A phenylalanine on a surface loop, flanked by two tyrosines, was the most distinctive residue of this site on the target, a peptidase M15B domain-containing protein from Acidobacteriota. The binder was a 72-residue minibinder with three helices. All structures and outcomes here came from computational prediction, and none from an experiment.

Target sequence: MAIVAQWQSNRLKDRTPATPTQLLTAPSLEFYDPDRLEELRQVERNTYAAYKRMLAAAIGDAALQLNHISKDELAPGEKYFKIISAFRSHEYQEKLRRESPNAGSAGLAVNSPHFTGRALDIYVGGDPVDTRDSNRAIQVNSPAYKWLVRNASRFGFRPYFYEPWHWEYVE

Starting binder: SRFPGDTEEEYQLRLENFRNILLQVVEATDNEESILIMLNMFAKVFGIEPEDVEAVREEALELLEEKRAAAQ

At the start, the binder's Ile21, Gln24, Val25, Ala28, Met38 and Phe42 surrounded that phenylalanine, the target's Phe161. Each trial was compared with the parent sequence, meaning the best design up to that point.

## Trial 1: D6W

D6W was predicted to impair binding severely. Asp6, in the binder's N-terminal loop, had only grazed the target's Arg150, and with tryptophan there the complex could not be modelled with confidence. Lost charge complementarity or excess bulk may have been responsible, but no reliable contacts were available to tell.

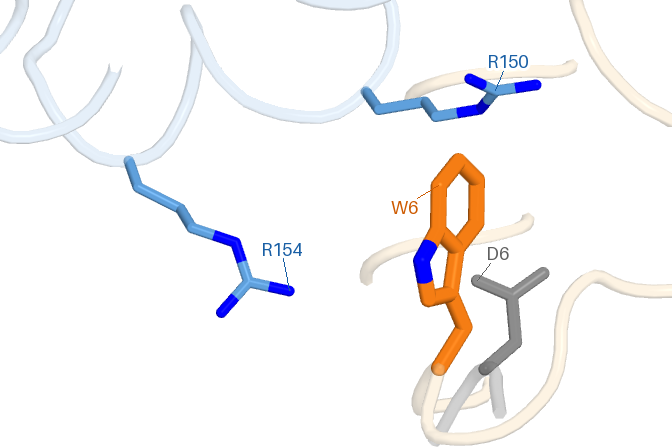
D6W beside the target's Arg150 and Arg154, with the old side chain in gray, the new one in orange and target residues in blue. In every panel, a dashed line is a polar contact in that particular model; some don't hold up in repeat predictions, and the text doesn't count them.

## Trial 2: N17R

N17R gave a much poorer predicted binder. Asn17, on the binder's first helix, had hydrogen-bonded to the target's Asn10, whereas the arginine variant had no dependable placement. A long, positive side chain was probably a poor match for a spot near the target's Arg158.

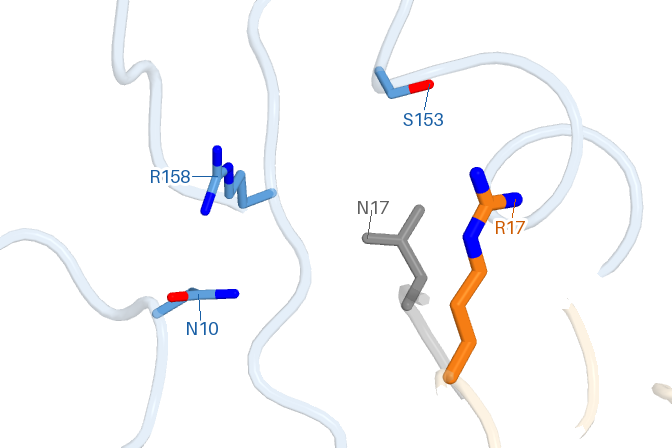
N17R with the target's Asn10, Ser153 and Arg158.

## Trial 3: A28F

A28F was computed to be favorable and entered the parent sequence. Ala28, further along the first helix, had touched only the target's Phe161. The phenylalanine kept that contact and also reached Tyr162, so the gain plausibly came from covering more of this aromatic loop than a methyl group could.

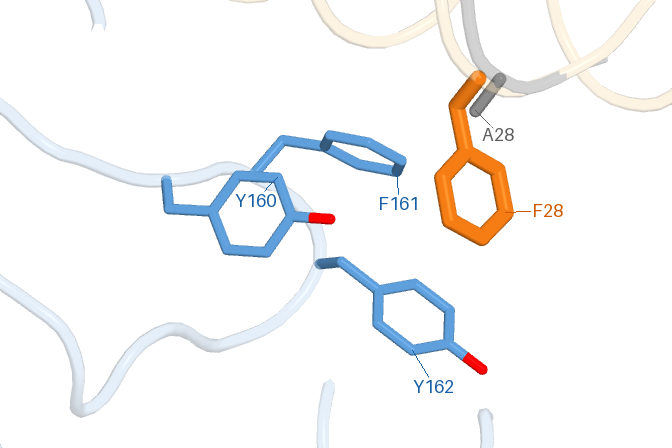
A28F with the target's Tyr160, Phe161 and Tyr162.

## Trial 4: L23S

L23S was predicted to improve binding and was carried forward. Leu23, on the first helix, had rested against the target's Trp7 and Gln8. Serine kept only Trp7, while the binder's neighboring Gln24 gained a hydrogen bond to the backbone of the target's Ser9. A shorter side chain may have let the helix settle more comfortably.

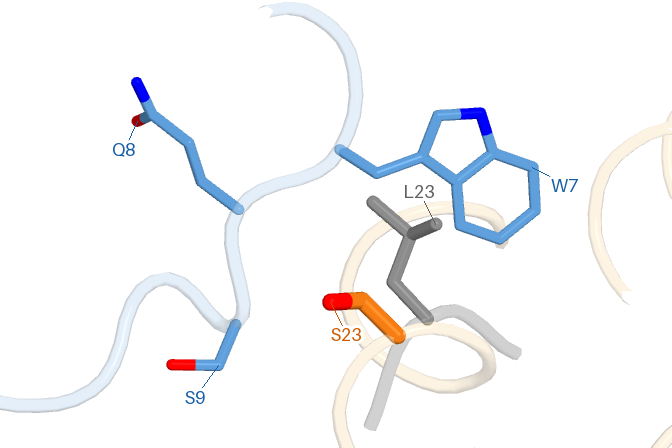
L23S with the target's Trp7, Gln8 and Ser9.

## Trial 5: V45I

V45I was computed to be strongly unfavorable, so it was dropped. On the binder's second helix, Val45 had lain against the target's Val140 and Tyr145, and isoleucine added Val149. Elsewhere, the binder's Asn17 gained contact with the target's Pro159, but Gln24 lost the target's Ser9 and Met41 lost its Val140. These small rearrangements did not clearly explain so large a penalty.

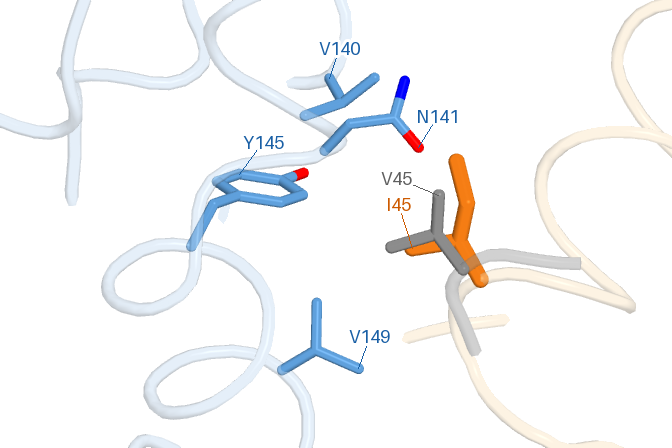
V45I with the target's Val140, Asn141, Tyr145 and Val149.

## Trial 6: N17D, N20L, V45I and F46Y

Together, N17D, N20L, V45I and F46Y made a better predicted binder, and all four joined the parent sequence.

On the first helix, Asn17 had by then only brushed the target's Ser153 and Arg158. Aspartate formed a salt bridge with Arg158 and packed against Pro159. Binder position 20 moved from the target's Asn10 to its Arg11, whose long aliphatic stem can suit a leucine. On the second helix, Ile45 touched the target's Val140 and Tyr145, as valine had. Tyr46 kept the phenylalanine's contact with the target's Val149 and added a hydrogen bond to its Tyr145. The binder's Leu13 also picked up the target's Arg154.

No single mutation could be credited. V45I had been costly alone, so its effect either depended on its neighbors or was outweighed by them. The Ser9 and Val140 contacts lost in trial 5 were lost here too, which suggested that they were dispensable.

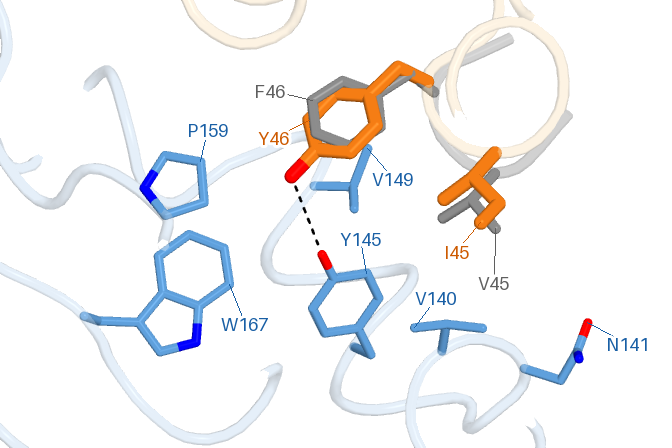
V45I and F46Y with the target's Val140, Asn141, Tyr145, Val149, Pro159 and Trp167.

## Trial 7: A60L

With A60L, the design became a far poorer predicted binder, and alanine stayed. Both residues at this third-helix position made only glancing contact with the target's Trp7. Yet the binder shifted, its Ser23 and Leu63 left Trp7, and its Leu13 left the target's Arg154. The extra bulk may have disturbed how the binder's own helices packed.

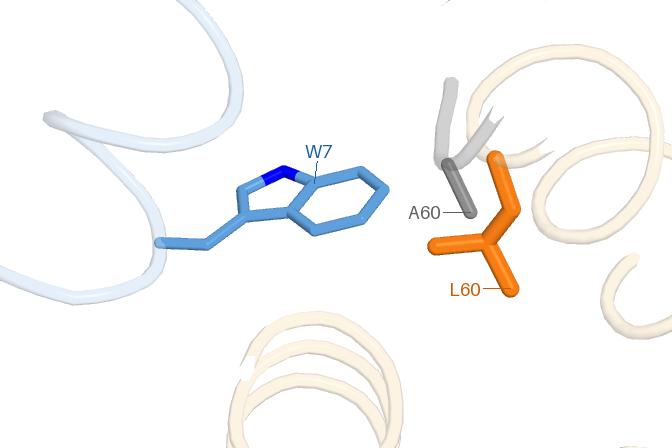
A60L with the target's Trp7.

## Trial 8: F3W

F3W was predicted to impair binding sharply and was not kept. Phe3, in the N-terminal loop, had lain against the target's Arg150, a natural partner for an aromatic ring. Tryptophan touched both Arg150 and Val149, but the binder's Leu13 and Leu20 lost the target's Arg154 and Arg11, respectively. The larger ring seemed to gain local contact at the expense of the first helix's fit.

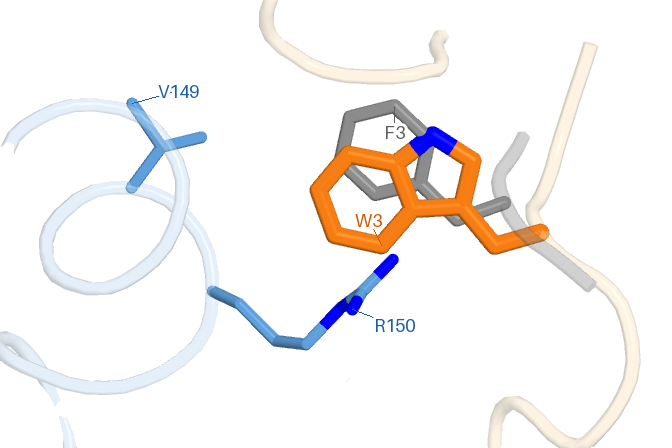
F3W with the target's Val149 and Arg150.

## Trial 9: D17E

Although conservative, D17E was computed to be highly unfavorable, and the parent sequence was retained. Glutamate preserved the salt bridge to the target's Arg158 but gave up aspartate's contact with Pro159. The binder's Leu13 and Leu20 lost their arginine partners, and its Tyr46 lost the hydrogen bond to the target's Tyr145. New contacts from the binder's Gln24 to the target's Asn10, and from Phe42 to its Val140, did not compensate. Length evidently mattered here as well as charge.

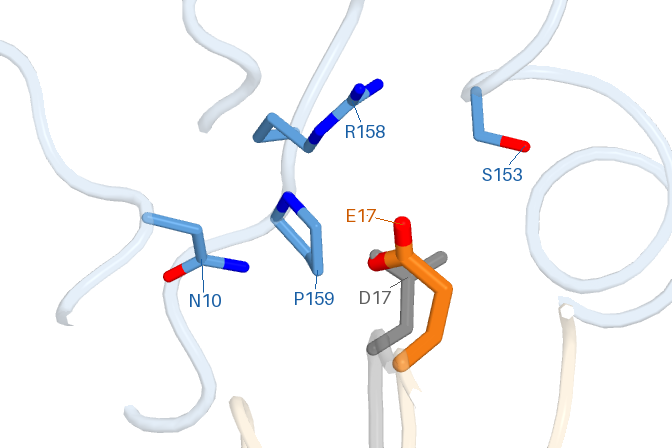
D17E with the target's Asn10, Ser153, Arg158 and Pro159.

## Trial 10: D17I

D17I produced a much poorer predicted binder and was discarded. Isoleucine could not form the salt bridge, and it lay against the target's Val149 and Phe161 instead of Arg158 and Pro159. The binder moved, with its Leu13, Arg14 and Ser23 losing the target's Arg154, Val149 and Trp7, respectively. Taken with the arginine and glutamate variants, this suggested that a short polar side chain helped hold the helix in register.

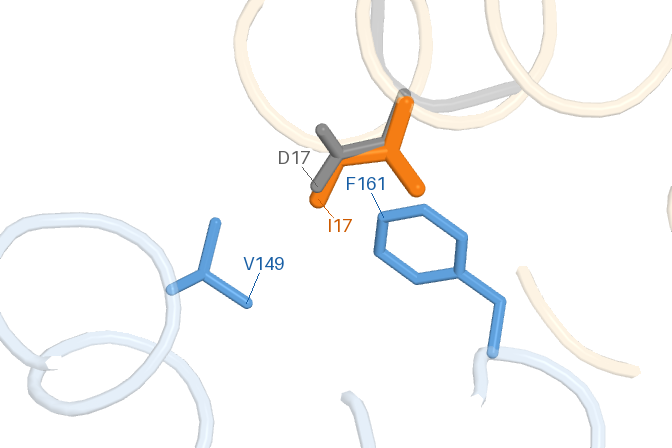
D17I with the target's Val149 and Phe161, the old binder overlaid on the new pose.

## Trial 11: R19Y

R19Y was computed to be roughly neutral, so the parent sequence kept arginine. On the first helix, Arg19 had packed against the target's Trp7, while tyrosine touched Val4 instead. Trading one contact on the target's N-terminal helix for another apparently made little difference.

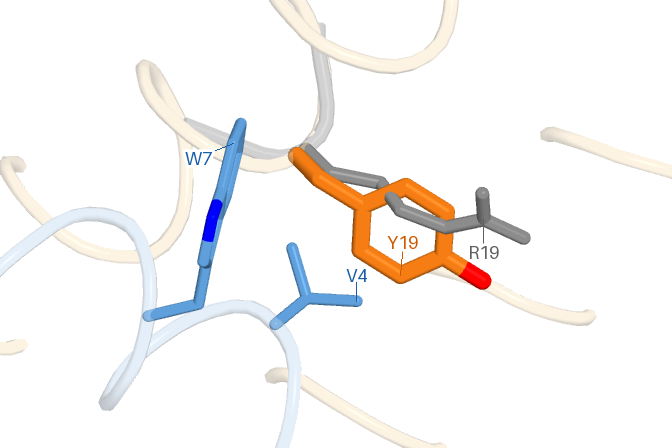
R19Y with the target's Val4 and Trp7.

## Trial 12: F3Q

F3Q was predicted to impair binding heavily, and phenylalanine was retained. Glutamine lost the ring's contact with the target's Arg150 and found no stable replacement, and the binder adopted a different pose. Since tryptophan had also fared badly, this loop position seemed to need an aromatic ring of about phenylalanine's size.

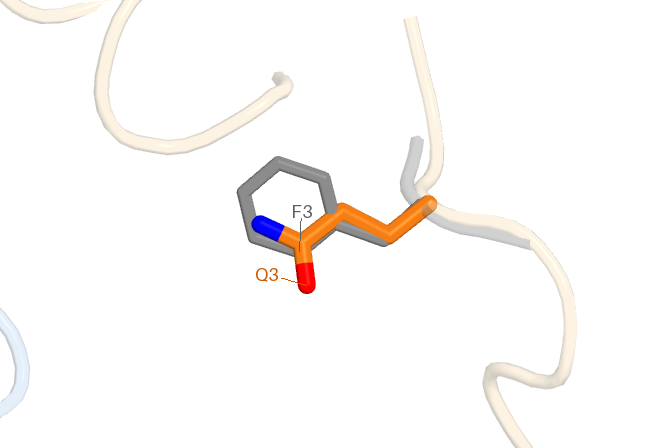
F3Q, with the old binder overlaid on the new pose and no target residue near enough to be drawn.

## Trial 13: S23V

S23V left predicted binding essentially unchanged and was not adopted. Valine kept serine's contact with the target's Trp7 and restored the Gln8 contact that leucine once made. The serine hydroxyl therefore looked unnecessary, and the earlier gain at this position more likely came from shortening the side chain.

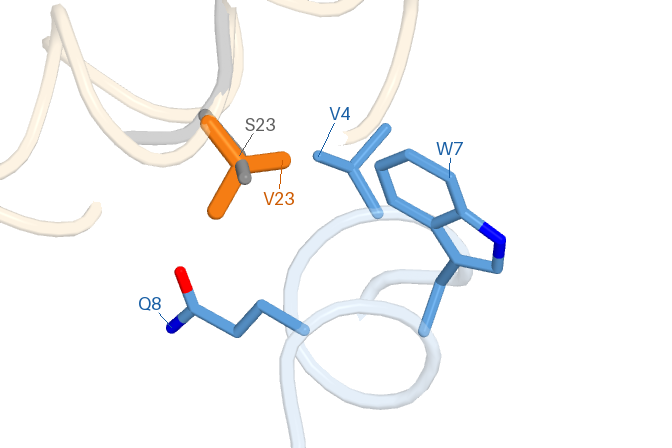
S23V with the target's Val4, Trp7 and Gln8.

## Trial 14: R14V

R14V was computed to be very unfavorable, so arginine remained. In the starting design, this first-helix arginine had sat near the like charge of the target's Arg150, but it also packed against Val149, as it still did in the parent sequence. Valine touched Arg150 instead, while the binder's Leu20 lost the target's Arg11 and Tyr46 lost its hydrogen bond to the target's Tyr145. Arginine's reach was probably worth more than any relief from repulsion.

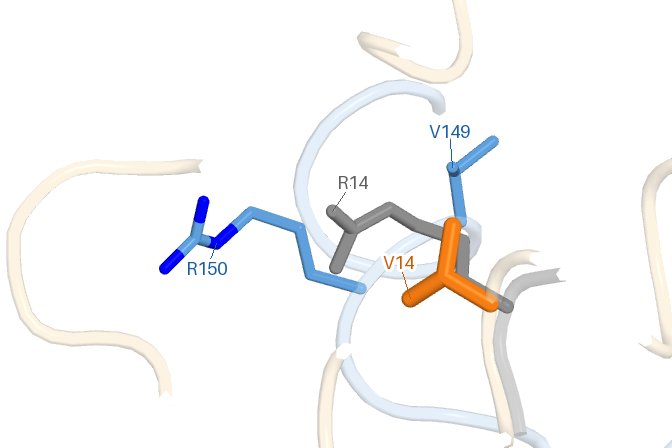
R14V with the target's Val149 and Arg150.

## Trial 15: F42Q

F42Q made a far poorer predicted binder and was rejected. Glutamine at this second-helix position still touched the target's Phe161, as phenylalanine had. However, the binder's Ile21 lost the target's Pro159, Gln24 lost its hydrogen bond to that proline's backbone, and Leu13 lost the target's Arg154. The ring probably supported the whole hydrophobic cluster around Phe161 in a way that a flexible amide could not.

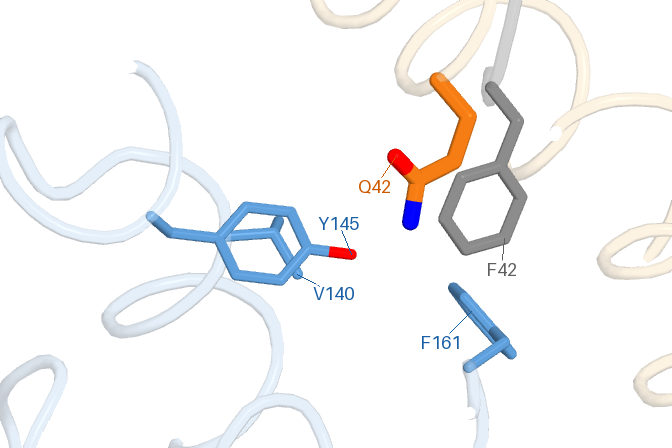
F42Q with the target's Val140, Tyr145 and Phe161.

## What this target wants from a binder

The best design was the one from trial 6, carrying N17D, N20L, L23S, A28F, V45I and F46Y. It was a far better predicted binder than the starting design, and its interface was modelled with confidence.

Final binder: SRFPGDTEEEYQLRLEDFRLILSQVVEFTDNEESILIMLNMFAKIYGIEPEDVEAVREEALELLEEKRAAAQ

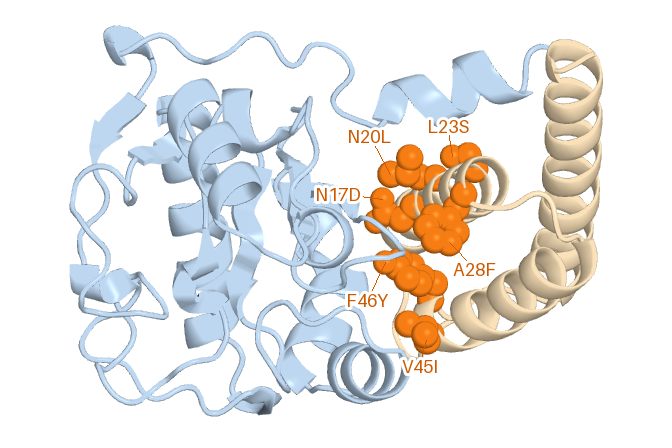
The final complex, with the target in pale blue, the binder in pale orange and side chains that differ from the start as orange spheres.

Above all, the predictions favored a hydrophobic enclosure for the target's Phe161, built from the binder's Ile21, Val25, Phe28, Met38 and Phe42, with Phe28 extending to the target's Tyr162. Within it, the binder's Gln24 hydrogen-bonded to the backbone of the target's Pro159 and Phe161, although that glutamine was never varied.

Around this core, they favored a short acid at binder position 17 facing the target's Arg158, phenylalanine at 3 against its Arg150, and a long side chain at 14 reaching its Val149. Near the target's Trp7, serine or valine suited binder position 23, and arginine or tyrosine suited 19. The binder's Leu20, Ile45 and Tyr46 were supported only as part of a combination.

The changes to avoid, by these predictions, were bulk at binder positions 6 and 60, a larger ring at 3, glutamine in place of the rings at 3 or 42, a longer or nonpolar residue at 17, valine at 14, and V45I alone. An added local contact was no guarantee of better predicted binding, especially when the first helix lost contacts elsewhere.